User: The target is the FHA domain protein from Butyrivibrio crossotus.

Target sequence: MDSESLNKRGYIEGIRGVYAGYIIELEQGEQLIIGSSGSEANLVIRSDNVSSMHCVITCNGIVGSYIVTDFSKEGTYLSDGTRLSYGNPAIVPANTIVYIGDIENAFKVR

Starting nanobody, numbered sequentially along the chain: QVQLVESGGGLVQAGGSLRLSCAASGFTSRIIAMYWYRQAPGKEREWVAAIPTVGDDAEYADSVKGRFTISRDNAKNTVYLQMNSLKPEDTAVYYCYVFSGRSYWGQGTQVTVSA

The two are predicted to dock like this:
């Protein structure tokens, strides 16, 4: 049995926006909830282009990928041009850039 | 060994002030934001305020805007909540919260505002 909690962590790097240059650690089984309101999100981005609960990011059970689920009005976009479908979990490979609402709020899942 | 320790709660009359503190220790990753929540008897826990460790973009729930001020001391990994013009409806247990790999909650500090 793998030592899952210690070896299956995600790292989400701020590329643009208020968290640019910071690395956000994400343990397997935990949710990073991005949004404009602290009542719904645990990573707050104050922007008119970000929904109060915008998207949820978790680690996939396979190292090097993530699950991103959009709950926004403005959209969650991937660097390959994809706009994520509302409410549908998407498998997102490592090194993909995720845009929150627009290009001014960007994170790389590492 | 990760700890969030709240202090500064107590009993105060309506119109009074309290200052809460939350000291964070034992974190191996940089803390990127700190939060205050509260839970009144018989109610759901609710968000009160948030402050990123970078910039000065504090955010507040509508019910406390203009009365509460969140601030931080990054050197001490400590967040403060200055609560002014307190009302009986502010009576609650106040919790510090940090997300760093996972959610961390403090044990809470009781604030009681008497009429």

Model: All structures and outcomes here are computed rather than measured, with each effect drawn from comparing predicted interfaces.

User: The first step is R30W/I32V/D57R. In CDR1, R30 rests on target Y22, and I32 sits against target Y19, Y22, I24 and L43. In CDR2, D57's backbone hydrogen-bonds to target R46. Is the variant predicted to bind more or less avidly?

Model: Far less avidly, it seems, with no reliable binding pose. Valine may underfill the hydrophobic patch, and R57 may repel target R46, but the changes cannot be judged separately. The starting design remains the current lead.

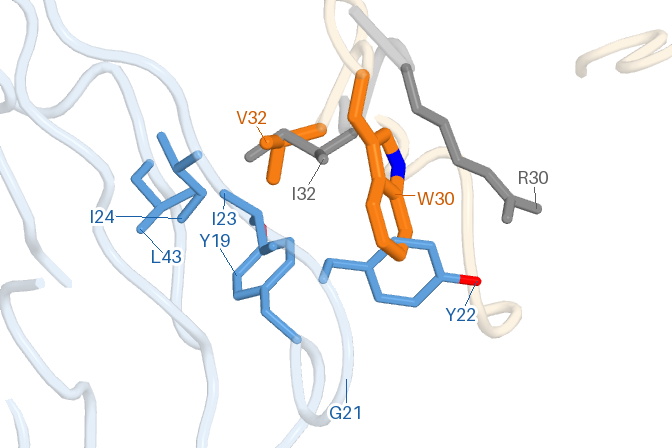
Binder changes I32V and R30W near target Y19, Y22, I24 and L43, with old side chains gray, new ones orange and target residues blue. Only one of the repeated predictions is pictured each time, with dashes for its possible hydrogen bonds; the discussion ignores those that don't recur across predictions.

User: R30D/A58Y/Y97H also replaces R30, along with A58, whose backbone bonds to target R46, and CDR3's Y97, which hydrogen-bonds to target N42. Would you expect a stronger or weaker binder?

Model: Much weaker, and its placement is uncertain. Aspartate may bring unwelcome charge near target E25, while histidine may not reach N42.

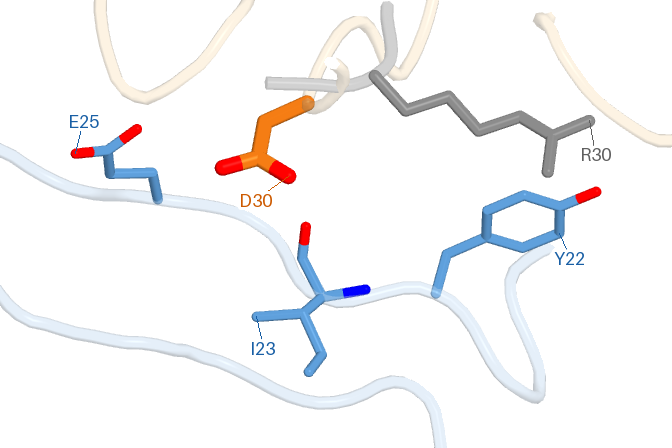
R30D beside target Y22, I23 and E25.

User: E59, in CDR2, lies against target R46. Does E59W weaken or strengthen predicted binding?

Model: It weakens it sharply, leaving no dependable pose. Tryptophan is bulky and neutral, so it probably forfeits an attraction to that arginine and crowds the neighbouring target loop.

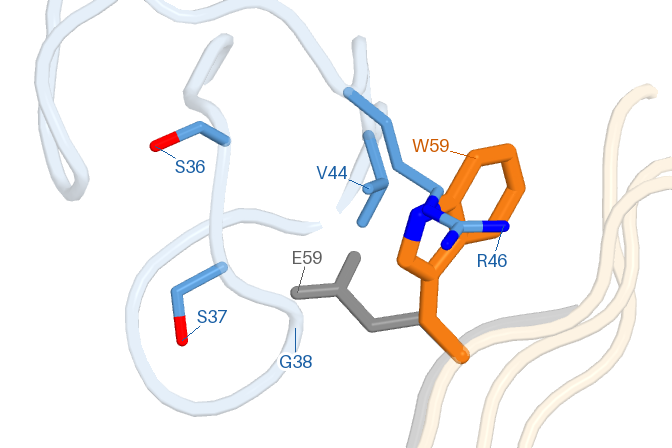
E59W near target S37, G38 and R46.

User: P52, in CDR2, only grazes target Y19. How does P52L compare with the current lead in predicted affinity?

Model: It falls far short, and the complex is unresolved. So slight a contact hardly explains this. Leucine may simply be too large for the space.

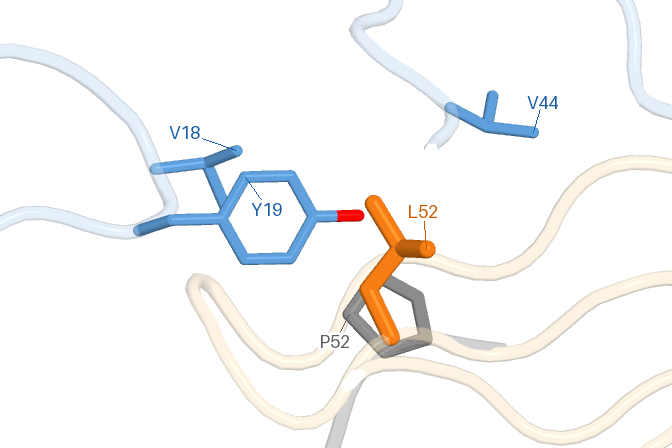
P52L near target V18, Y19 and V44.

User: V54, in CDR2, touches target Y22. In CDR3, F99 nestles against target L26, Q31, L32 and N42, and R102 against target E27 and E30. Does V54L/F99I/R102Y improve predicted affinity?

Model: No, it drops steeply, with no clear docking arrangement. Losing a broad aromatic ring and a positive charge beside acidic residues could both matter.

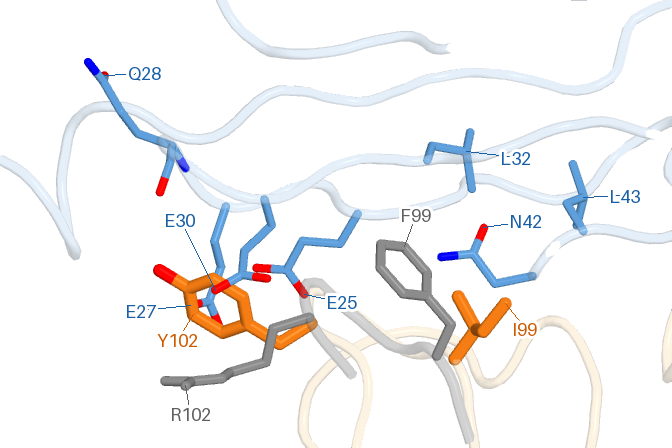
F99I and R102Y near target E27, E30, L32 and N42.

User: G101, in CDR3, makes backbone-to-backbone hydrogen bonds with target E25 and E27. After G101R, is modelled binding more or less avid?

Model: Far less avid, and no convincing pose emerges. Arginine might seem suited to those glutamates, but the contact runs through the backbone. Glycine probably permits a close approach that a side chain obstructs.

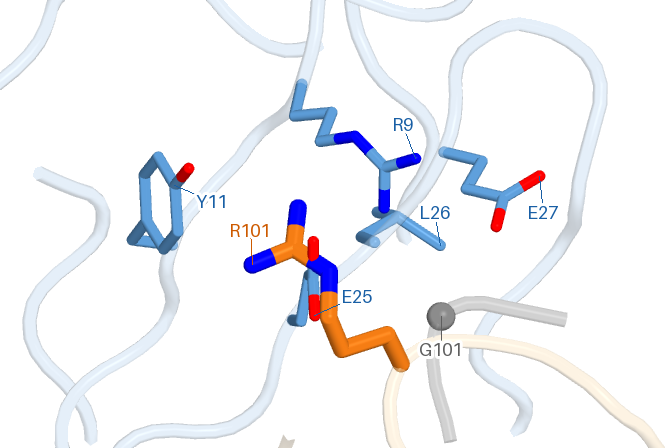
G101R near target E25, L26 and E27.

User: Y35W/F99R/R102I replaces F99 and R102 again, plus CDR1's Y35, which bonds to the backbone of target N42 and L43 and touches target V44. Is the prediction stronger or weaker?

Model: Much weaker, without a trustworthy pose. Tryptophan lacks tyrosine's hydroxyl, R99 puts charge against the target's leucines, and I102 offers its glutamates none. Any of these could contribute.

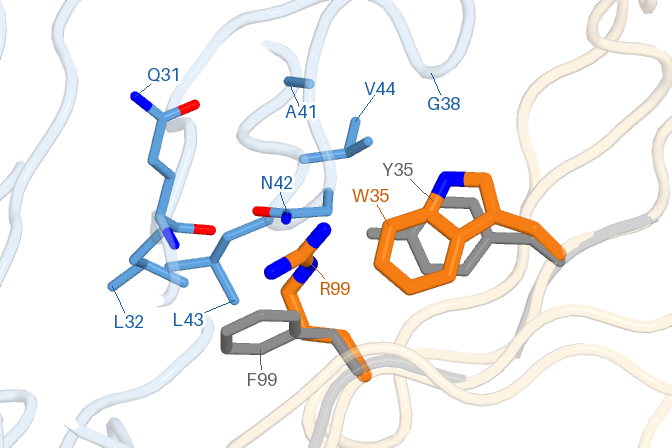
F99R and Y35W near target L32, N42, L43 and V44.

User: G55, in CDR2, has no consistent contact with the target. Does G55D weaken or strengthen modelled binding?

Model: It strengthens it, and this becomes the current lead. D55 only brushes target R46, though their opposite charges may help.

The interface also shifts. Binder Y35 gains contact with target G38 and a bond to A41's backbone but leaves V44, and binder V54 reaches target Y19. Hydrogen bonds from binder S29 to target E25 and from binder Y37 to target G38 are lost.

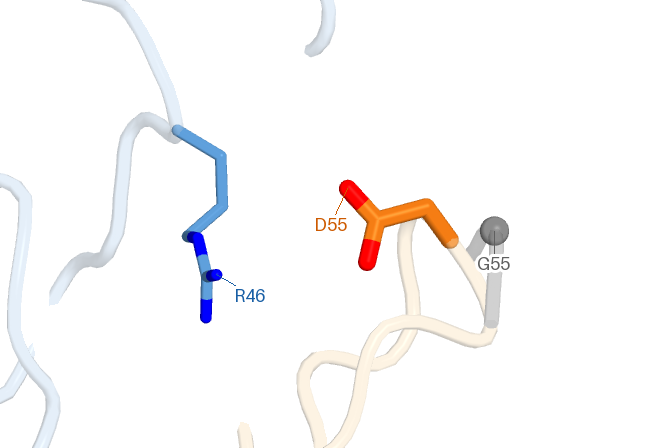
G55D beside target R46.

User: Next is S29G/E59H/G101N. CDR1's S29 now skims target E25, and G101 pairs with target E27's backbone. E59 hydrogen-bonds to target S37 and G38 and forms a salt bridge with R46. How does predicted affinity compare with the current lead's?

Model: It falls far below, with no settled pose. Histidine would give up the salt bridge, and asparagine may disturb the backbone pairing. Both readings fit the earlier single changes at these positions.

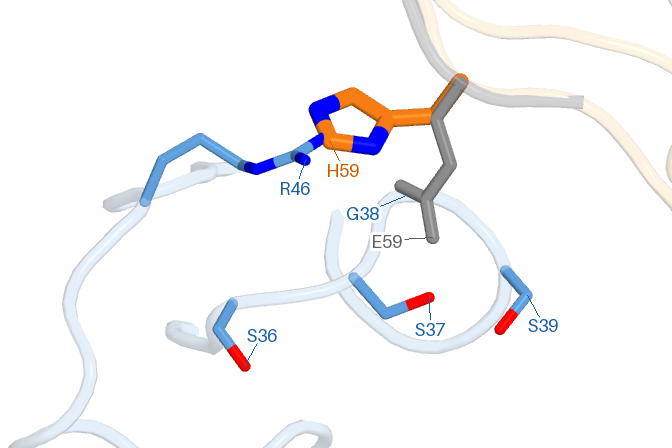
E59H near target S37, G38 and R46.

User: Does S29T/I32V/F99H improve expected affinity? S29 is marginal at target E25, I32 still covers the patch around target Y22, and F99 touches target L32 and N42.

Model: No, it drops heavily, and the pose is unreliable. Smaller side chains at 32 and 99 may cover less hydrophobic surface, though neither is tested alone.

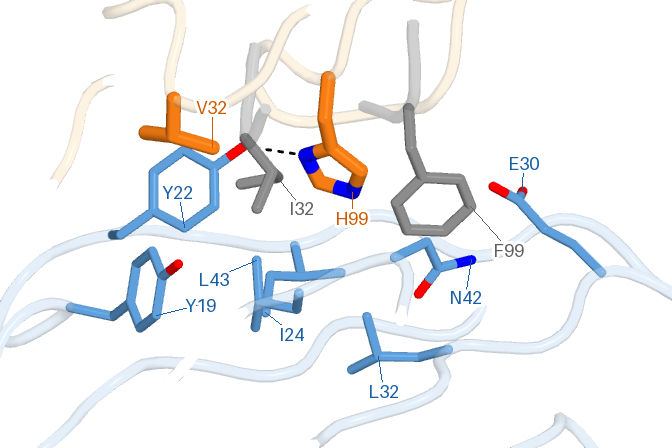
I32V and F99H near target Y22, I24, L32 and N42.

User: CDR2's T53 lightly touches target Y22, Y97 now just grazes target N42, and G101 keeps its backbone bond. After T53E/Y97K/G101E, is predicted binding more or less avid?

Model: Far less avid, with no credible placement. E101 both replaces the glycine and puts negative charge beside target E25 and E27, making it a plausible cause among the three.

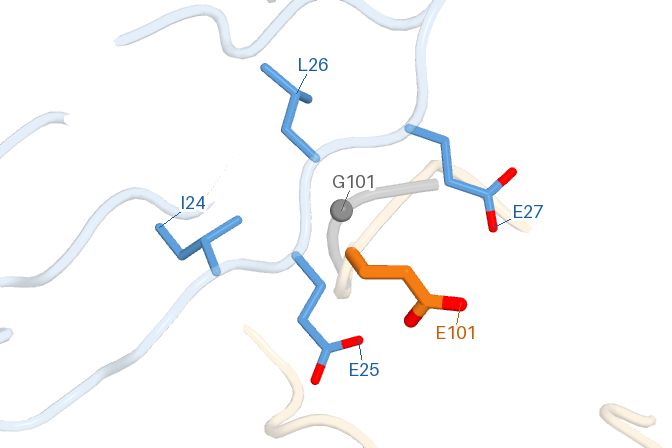
G101E near target E25, L26 and E27.

User: I32T/D55R/S100T changes I32 on its hydrophobic patch, D55 at the edge of target R46, and CDR3's S100, which skims target E25. Would you expect a stronger or weaker binder?

Model: Stronger, and all three changes enter the current lead. T32 keeps target Y19, Y22 and L43 but loses I24, which T100 now brushes alongside E25. R55 lies against target V18, and binder F99 gains target E30.

The contacts don't clearly explain the gain. They do suggest that position 32 can accept a small polar residue and that 55 need not be acidic.

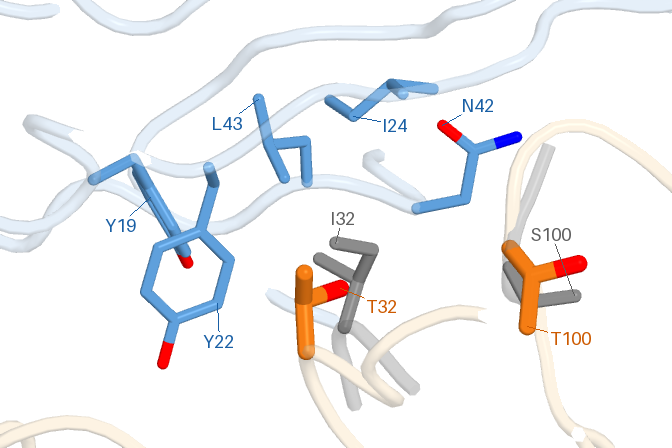
I32T and S100T near target Y19, Y22, I24 and L43.

User: T32K/T100A/G101S alters those new threonines, one on the Y22 patch and one bordering target I24 and E25, plus G101 opposite target E27. Does it weaken or strengthen predicted binding?

Model: It weakens it greatly, and no firm pose remains. A long, charged lysine probably suits that patch poorly, and even serine may be too much at 101.

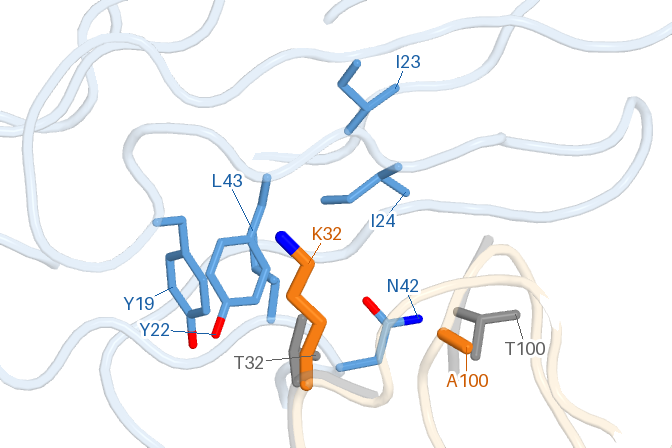
T32K and T100A near target Y19, Y22, I24 and L43.

User: F99 currently contacts target E30, L32 and N42. How does F99W alone compare with the current lead in modelled affinity?

Model: It falls far short, with the binder's position in doubt. The larger ring may not be accommodated in this particular design, but the contacts offer no clear explanation.

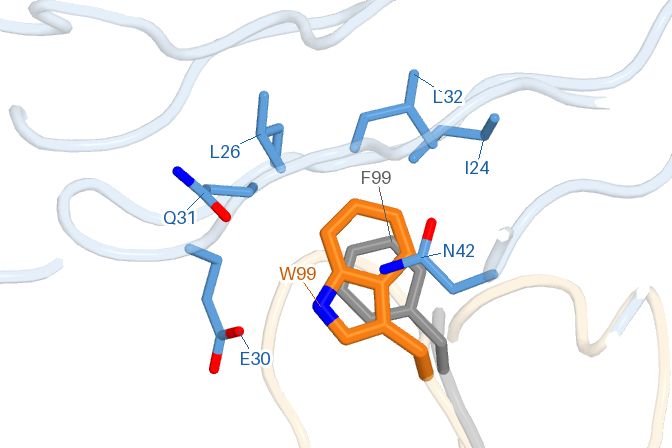
F99W near target L26, E30, L32 and N42.

User: R102 lies against target E27 and E30. Does R102Y by itself improve predicted affinity?

Model: No, it drops sharply, leaving the pose undetermined. Those glutamates probably favor a positive neighbour, which would also fit the earlier losses involving tyrosine or isoleucine here.

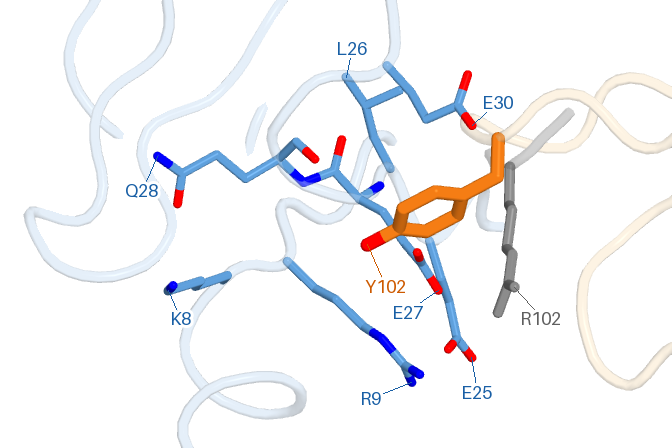
R102Y near target E25, E27 and E30.

User: R55 rests on target V18, D57 only brushes target R46, and F99 still meets target E30, L32 and N42. After R55D/D57I/F99W, is predicted binding more or less avid?

Model: More avid, it seems, so this becomes the current lead. D55 forms a salt bridge with target R46, while I57 lies along that arginine and bonds to it through the backbone. W99 spreads over target I24, L26, Q31, L32 and N42 and hydrogen-bonds to E30. Binder P52 also gains target V44.

Since F99W fared badly alone, its effect evidently depends on context. A firmer hold on R46 may let the larger ring settle.

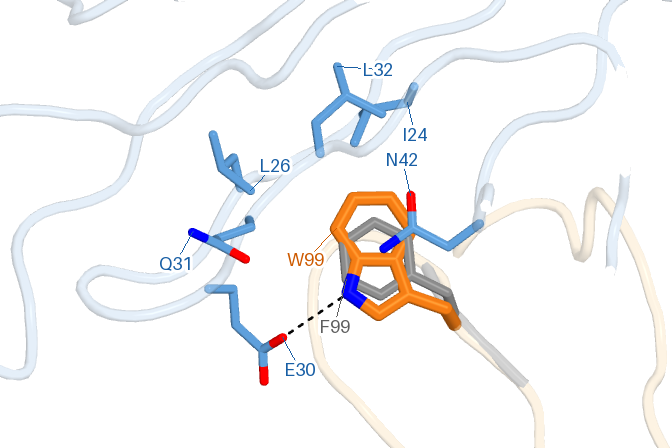
F99W among target I24, L26, E30, Q31, L32 and N42.

User: T32I/W99L/G101K replaces T32 on target Y19, Y22 and L43, W99 with its broad contacts, and G101 opposite target E27. Is the prediction stronger or weaker?

Model: Much weaker, with no well-defined complex. Leucine cannot reproduce tryptophan's coverage or hydrogen bond, and lysine may block the backbone pairing. This says little about T32I itself.

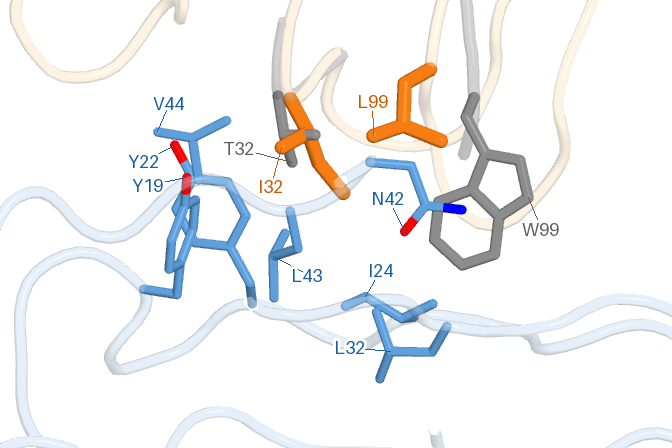
W99L and T32I near target Y22, I24, L32 and L43.

User: T32I/A33S/P52A changes the same T32, CDR1's A33, which has no stable target contact, and P52, now against target V44. Does it weaken or strengthen modelled binding?

Model: It strengthens it, giving a new current lead. I32 contacts target Y22 and L43, S33 hydrogen-bonds to target N42's backbone, and A52 grazes target R46. Binder S29 regains its bond to target E25. However, binder Y35 leaves target G38, E59 loses its bond to target S37, and W99 leaves target Q31.

Serine's added hydrogen bond may help, and alanine may fit where leucine did not, but no change can take sole credit.

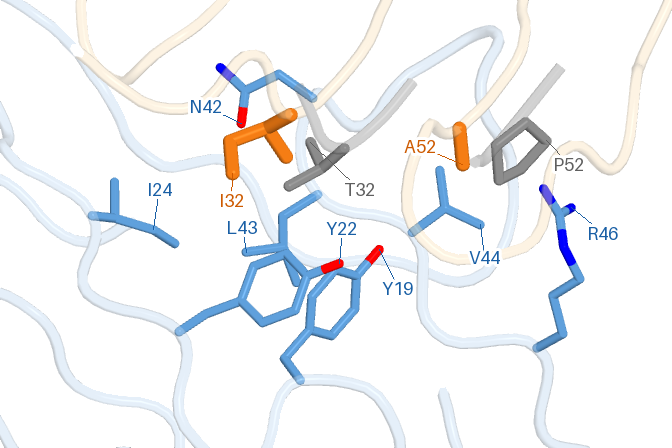
T32I and P52A near target Y22, L43, V44 and R46.

User: I32 touches target Y22 and L43, Y35 bonds to target A41's backbone, and G101 to target E27's. How does I32H/Y35Q/G101L compare with the current lead in predicted affinity?

Model: It falls far below, without a believable pose. Histidine may fit the patch poorly, glutamine may miss A41, and leucine may crowd the backbone pairing.

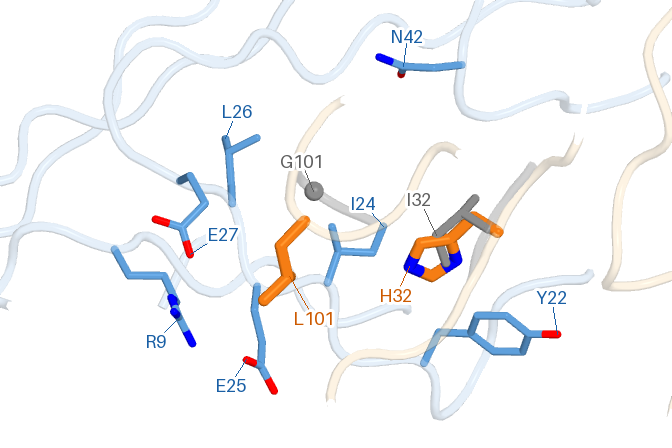
G101L and I32H near target Y22, I24, E25 and E27.

User: Which design is best overall, and what does this target want?

Model: The best comes from the T32I/A33S/P52A step and carries A33S/P52A/G55D/D57I/F99W/S100T relative to the start. It is predicted to bind far better, with a confidently modelled interface.

Final sequence: QVQLVESGGGLVQAGGSLRLSCAASGFTSRIISMYWYRQAPGKEREWVAAIATVDDIAEYADSVKGRFTISRDNAKNTVYLQMNSLKPEDTAVYYCYVWTGRSYWGQGTQVTVSA

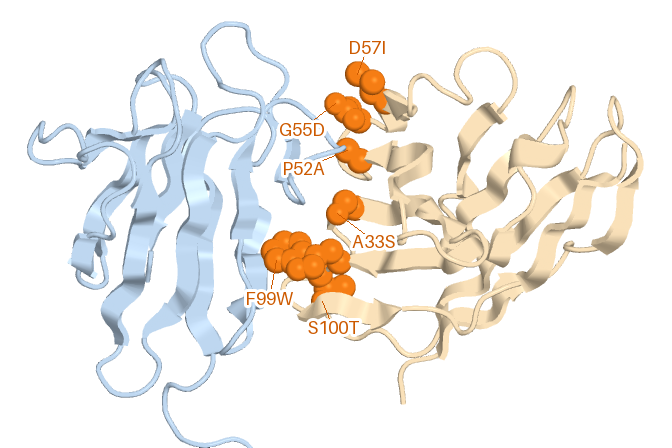
The final complex, with the target pale blue, the binder pale orange and side chains that differ from the start as orange spheres.

The predictions favor surrounding target R46 with the binder's acidic E59 and D55 and with I57 alongside, although position 55 also accepts arginine. The target's aromatic patch suits compact, branched binder residues: isoleucine or threonine at 32, and valine at 54. Valine at 32 appears only in losing combinations. Binder S33 and Y35 supply hydroxyls to the backbone of target N42 and A41.

In CDR3, the predictions favor a large aromatic at 99 against target L32 and N42, with tryptophan succeeding only once the CDR2 changes accompany it. They also favor glycine at 101 for backbone pairing with target E27, and arginine at 102 beside that glutamate.

They argue against any side chain at 101, bulk at 52, and losing the charge at 59 or 102. Single changes support each warning, while evidence from combined changes is less certain.